Q: The target is 3-deoxy-D-manno-octulosonate 8-phosphate phosphatase KdsC.

Target sequence: MTELRERASRIRLVIFDVDGVLTDGSLYLGDDGQEYKAFNARDGHGMVLLQESGVHLAVITGRTSNVVRMRMESLGVSDIFQGYRHKLPAYEQIKQRHGLSDDQIAYVGDDVIDLPVMRRVGLAIAVADADPRVRELAHWRTTAPGGRGAAREVCELILDAQGRLAPLLASYA

Starting minibinder sequence: SDERYYSLGNYLTDEEFEEFMRILDEFEENGGDPEILERLREFVKEKGWMSMKYFEEFMEEVMEEIREALEDAEENQ

Co-folded model of the target and the binder:
């Protein structure tokens, strides 16, 4: 078992940044002040499968957005922390709520605001188009970019490392 | 390890979490006032929320950001 797979095998909680991770980082703004976000369906399905396997999911984002809450609730994600300039307090809160140690937590990030959390977690993951400093720090980098399959890759890595992916895929055959 | 005994039972209520974040905002808005830092420290210690080691490391990062912001403003005068 590789070191990456050993880290992934220990994961009980995955925390995602939203913009640039679950989205491609684009902001869609209307003249009336409306803001839209585009989420990826394959990412969402991967997140549901990972949750059904017993791994908790959470999000920490620096922005506050109702569409983020709507999307996360539709996927069954209840640990939603929005609007915080510093992500470490939210990270500690989620960790303590679940009674976990750092080595049981994965964090998926794309920008420098994610670095303080990524330095602490047992599995730090950068999306393919993440900031170079984030990519350099990460234990693993996806091949798909944010909002275009990166989260799906993360979910499949963890499911596979925990022996759950092949049986799930076989159930669709 | 240095993991706190209380990790399973020592998370904050939503109201307590928001209170901590408000005090942290006040700390930054006041340029890193030591009296406000002590309020944050006592809050964390009283609640047993995070280890004091992690708290101090976090606050050192916050204070460094404050110092850098003040230096940048002075250079742009």
């Amino acid at each position: 078992m590789t070191e990456l797979r050993e880290r992934a095998s220990r994961i009980r909680l995955v925390i995602f940044d939203v913009d640039g991770v679950l989205t491609d980082g684009s902001l869609y703004l209307g003249d009336d002040g409306q803001e839209y976000k585009a989420f990826n369906a394959r990412d969402g399905h991967g997140m549901v499968l990972l949750q059904e396997s017993g791994v908790h999911l959470a999000v920490i984002t620096g922005r506050t957005s109702n569409v983020v809450r709507m999307r996360m609730e539709s996927l069954g994600v209840s640990d939603i922390f929005q609007g915080y300039r510093h992500k470490l307090p939210a990270y500690e809160q989620i960790k303590q709520r679940h009674g976990l140690s750092d080595d049981q937590i994965a964090y998926v990030g794309d920008d420098v605001i994610d670095l303080p959390v990524m330095r602490r977690v047992g599995l730090a993951i950068a999306v393919a188009d993440a900031d170079p400093r984030v990519r350099e720090l990460a234990h693993w980098r996806t091949t798909a970019p944010g909002g275009r399959g990166a989260a799906r890759e993360v979910c499949e890595l963890i499911l596979d490392a925990q022996g759950r992916l092949a049986p799930l895929l076989a159930s669709y055959a | 390890s240095d993991e706190r005994y209380y990790s399973l039972g020592n998370y904050l209520t939503d109201e307590e979490f928001e209170e901590f974040m408000r005090i942290l905002d006040e700390f930054e808005e006041n340029g890193g006032d030591p009296e406000i830092l002590e309020r944050l420290r006592e809050f964390v210690k009283e609640k047993g929320w995070m280890s004091m080691k992690y708290f101090e490391e976090f606050m050192e990062e916050v204070m460094e950001e404050i110092r850098e912001a003040l230096e940048d403003a002075e250079e742009n005068q």

A: All structures and outcomes here are computed predictions, not measurements.

Q: The first round is Tyr54Ile, in the binder's third helix. What happens?

A: Predicted affinity increases, and this design becomes the current lead. The tyrosine hydrogen-bonds to the target's Asp102 and rests against its Arg120. Isoleucine gives up that bond but touches both Arg120 and Glu92 of the target. A compact hydrocarbon side chain may fit better against the carbon stems of these charged residues.

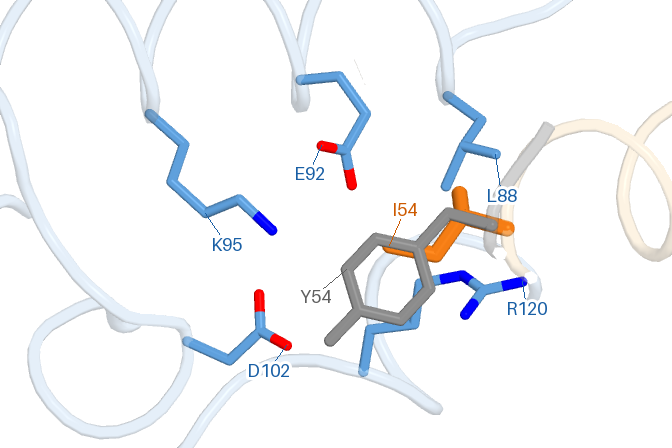
Tyr54Ile, with the old side chain gray, the new one orange and target residues, including Glu92, Asp102 and Arg120, blue. Only one of the repeated predictions is pictured each time, with dashes for its possible hydrogen bonds; the text follows the consensus of the predictions, so the two can differ.

Q: With Ile54 in place, what does Glu28Gln do in the first helix?

A: The variant is predicted to bind much more weakly than the current lead. Glutamate forms a salt bridge with target Arg85, and both touches and hydrogen-bonds to target His86. Glutamine hydrogen-bonds to both but is neutral, which suggests that the charge matters. A hydrogen bond from binder Glu18 to target Tyr84 also disappears.

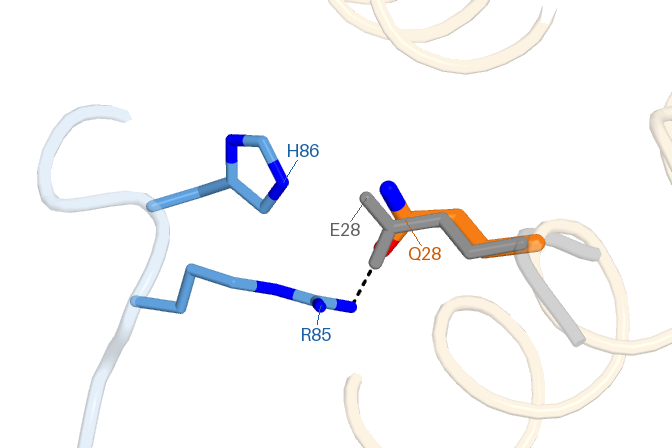
Glu28Gln beside the target's Arg85 and His86.

Q: And Met21Tyr, in the same helix?

A: Predicted affinity is about the same, so methionine stays. Either side chain lies against the target's Tyr84 and Pro89, and tyrosine adds a hydrogen bond to the backbone of target His86. Elsewhere, binder Met50 gains contact with target Pro89 while binder Trp49 loses contact with target Glu92, so gains and losses may cancel.

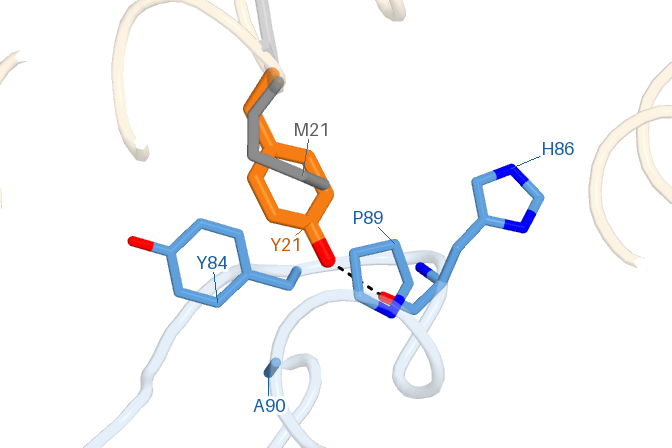
Met21Tyr among target residues Tyr84, His86, Pro89 and Ala90.

Q: How does Phe20Val fare, one position earlier?

A: Predicted affinity decreases sharply. The phenylalanine ring sits against target Pro89, a common pairing for aromatic side chains. With valine, the binder cannot be placed reliably, so its new contacts are unknown. Valine may be too short to reach the proline, and it is also less suited to a helix.

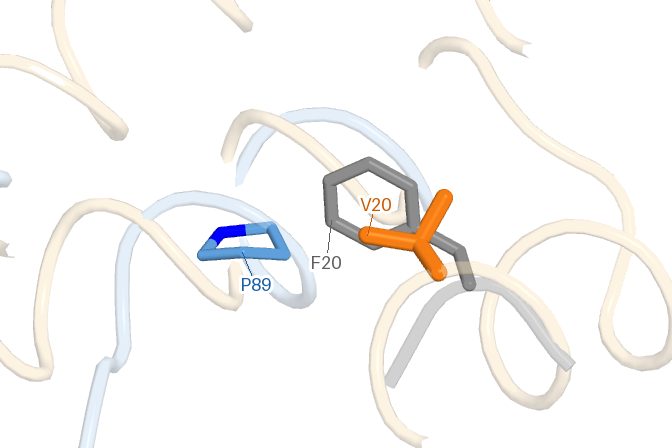
Phe20Val laid onto the current lead's pose, next to target Pro89.

Q: What about Leu12Ala, in the loop before the first helix?

A: This design is expected to bind far more weakly. The backbone hydrogen bond to target Gln93 survives, but alanine loses leucine's side-chain contact with that residue, and binder Glu18 loses its bond to target Tyr84. Leucine's bulk probably helps seat the loop.

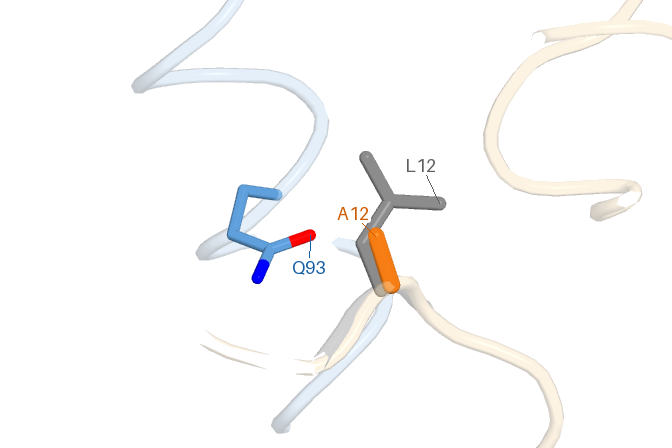
Leu12Ala alongside the target's Gln93.

Q: What comes of Phe17His, in the first helix?

A: There is a large decrease in predicted affinity. Phenylalanine nestles among the target's Phe81, Tyr84, Pro89, Ala90 and Gln93, while the histidine variant has no dependable modelled position. This patch is mostly hydrophobic, so a smaller, more polar ring is probably a poor match.

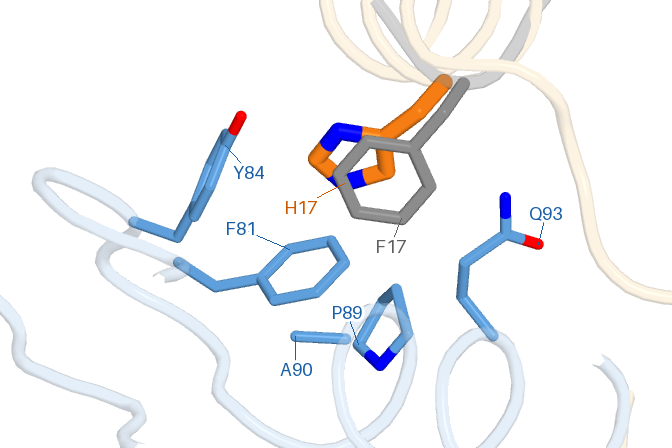
Phe17His overlaid on the current lead's pose, with target Phe81, Tyr84, Pro89, Ala90 and Gln93.

Q: Back in the loop, what is the result of Tyr11Leu?

A: Much weaker binding is predicted. Tyrosine lies against the target's Gln96 and Arg97, and with leucine the arrangement of the complex becomes uncertain. A flat aromatic ring may cover these long polar side chains in a way that a branched one cannot.

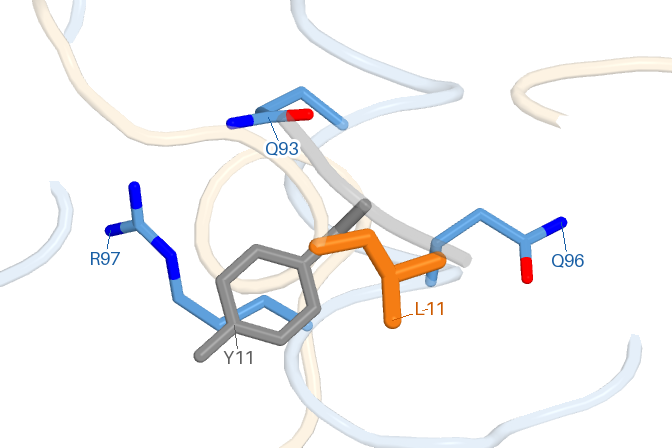
Tyr11Leu placed on the current lead's pose, near target Gln93, Gln96 and Arg97.

Q: How does Trp49Pro do, in the loop before the third helix?

A: Predicted affinity falls steeply. Tryptophan spans the target's Pro89, Glu92 and Gln93 and hydrogen-bonds to that glutamine. The proline variant yields no trustworthy bound structure. Proline has neither the broad ring nor the hydrogen-bond donor, and it constrains the backbone, any of which could contribute.

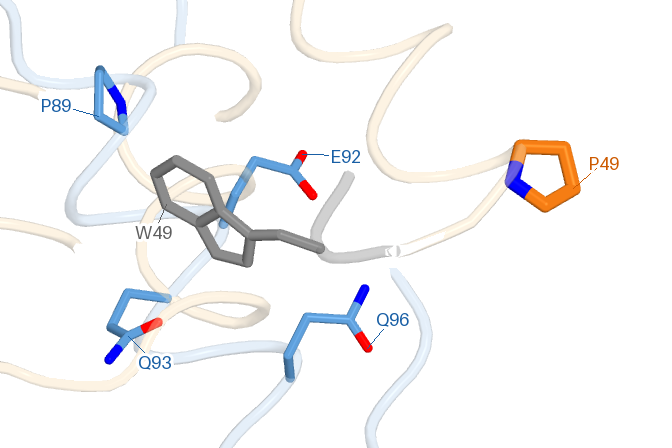
Trp49Pro superimposed on the current lead's pose, with target Pro89, Glu92, Gln93 and Gln96.

Q: What does Ser7Asn do, in the loop near the binder's N-terminus?

A: Predicted binding is essentially unchanged, and serine is kept. Serine only grazes the target's Gln96 and Gly99, and asparagine grazes just Gln96. Binder Tyr11 picks up a contact with target Gln93, to no evident benefit. Either small polar residue seems acceptable at this edge.

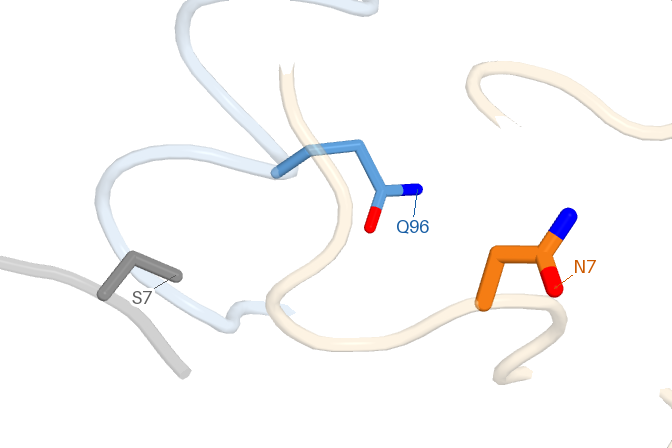
Ser7Asn near target Gln96, with the earlier binder laid onto the variant's pose.

Q: And Tyr11Val, at the loop position tried earlier?

A: It is predicted to bind much more weakly than the current lead. Where tyrosine leans on the target's Gln96 and Arg97, valine leaves the binder without a reliable placement. Together with the leucine result, this suggests that hydrophobicity alone cannot replace tyrosine's reach, ring or hydroxyl.

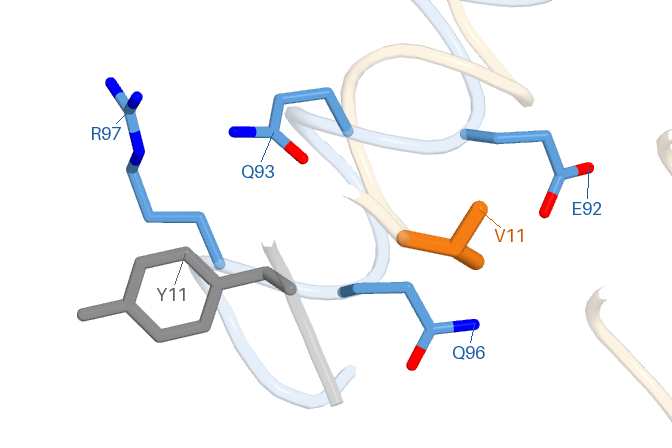
Tyr11Val set onto the current lead's pose, by target Glu92, Gln93, Gln96 and Arg97.

Q: What happens with Glu61Asp, in the third helix?

A: The variant is predicted to bind more tightly and becomes the current lead, carrying Tyr54Ile+Glu61Asp. Both acids form a salt bridge with target Arg119, so the contacts do not explain the gain. Aspartate, one carbon shorter, may give up less freedom in pairing. Binder Glu18 loses its bond to target Tyr84 here too, so that bond appears dispensable.

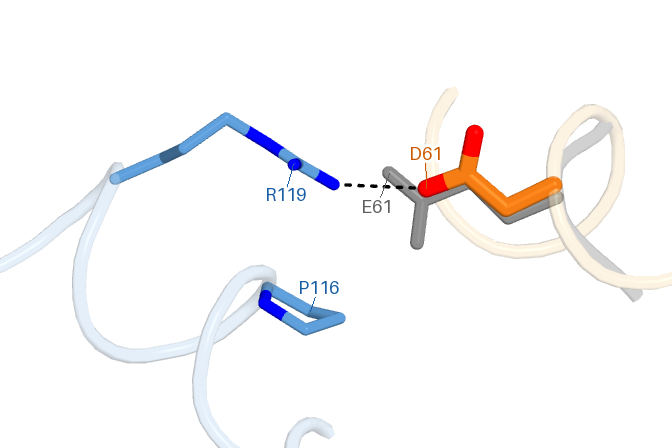
Glu61Asp with the target's Pro116 and Arg119.

Q: Building on that design, what about Glu57Ala, one helical turn away?

A: Predicted affinity decreases greatly. Glutamate makes a salt bridge with target Arg120, whereas alanine has no consistent contact with the target. Binder Ile54 also loses touch with that arginine, so the salt bridge may help hold it in position for packing.

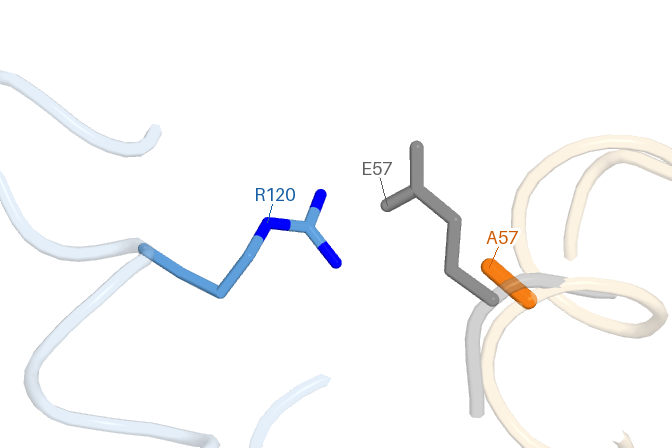
Glu57Ala next to target Arg120.

Q: How does Asn10Thr turn out, in the N-terminal loop?

A: It is predicted to bind more weakly. Both side chains merely brush target Gln96, and binder Glu18 regains its hydrogen bond to target Tyr84. These contacts do not account for the decrease.

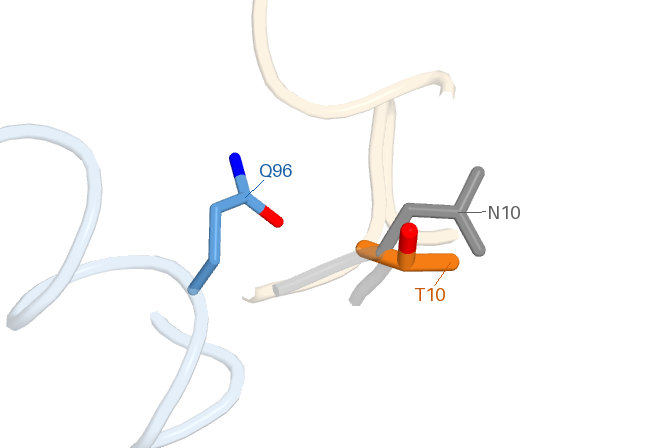
Asn10Thr near the target's Gln96.

Q: And Asn10Asp, at the same position?

A: Predicted affinity decreases here as well. Aspartate keeps the glancing contact with target Gln96, but binder Trp49 loses its hydrogen bond to target Gln93. Since a neutral and a charged replacement both fall short, asparagine may help shape the loop.

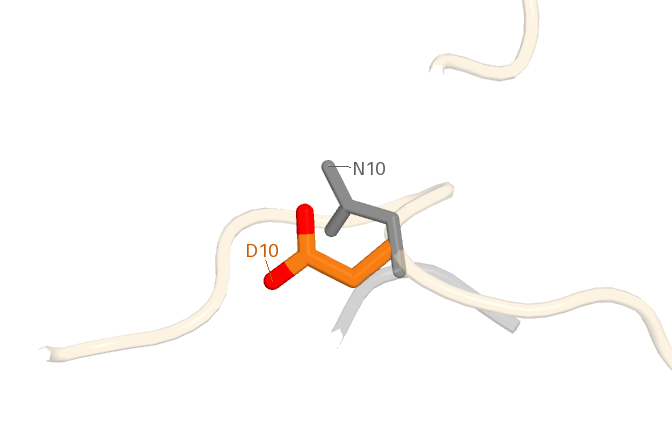
Asn10Asp, with no target residue close enough to be drawn.

Q: What is the effect of Tyr6Asp, earlier in that loop?

A: Binding is predicted to be far weaker. Tyrosine only skims target His98, and aspartate makes no lasting target contact, which seems too little to explain the drop. Binder Ile54 also loses contact with target Arg120, hinting at an indirect effect on the binder's shape or seating.

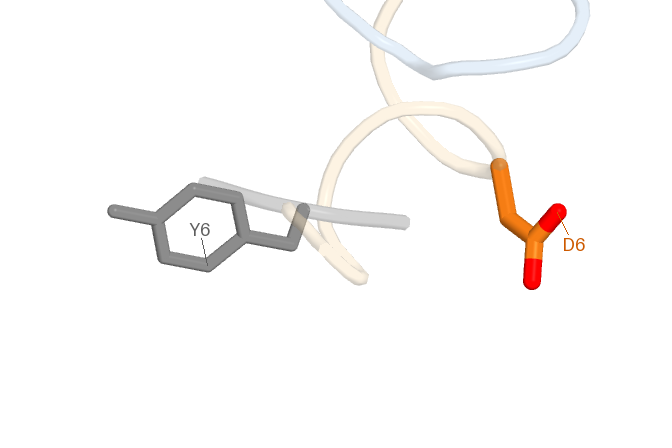
Tyr6Asp, with the earlier binder laid onto the variant's pose and no target residue near enough to be drawn.

Q: Which design comes out best overall?

A: Tyr54Ile+Glu61Asp. It is predicted to bind much more tightly than the starting design, and its interface is modelled with confidence.

Final sequence: SDERYYSLGNYLTDEEFEEFMRILDEFEENGGDPEILERLREFVKEKGWMSMKIFEEFMEDVMEEIREALEDAEENQ

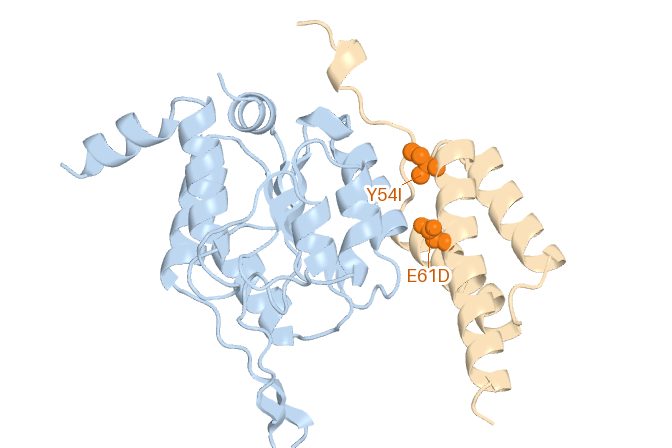
The final complex, with the target pale blue, the binder pale orange and the binder's Ile54 and Asp61 side chains as orange spheres.

Q: What does this target want from a binder?

A: The predictions favor large nonpolar side chains around the target's Pro89. Binder Phe17, Phe20 and Trp49 appear to carry this center, although each faces only one replacement here. Binder Phe58 lies there too but is untested, and position 21 accepts methionine or tyrosine. Beside the target's Gln93, Gln96 and Arg97, the preferred binder loop has an aromatic Tyr11 and a bulky Leu12.

They also favor acids opposite the target's arginines: binder Glu28 at Arg85, Glu57 at Arg120 and the shorter Asp61 at Arg119. At binder position 54, a compact hydrophobic isoleucine does better than a hydrogen-bonding tyrosine.

The predictions argue against neutralizing binder Glu28 or Glu57, shrinking the central aromatics or Leu12, and exchanging Tyr11 for an aliphatic residue. They also favor keeping binder Tyr6 and Asn10, since a residue that hardly meets the target can still be costly to change.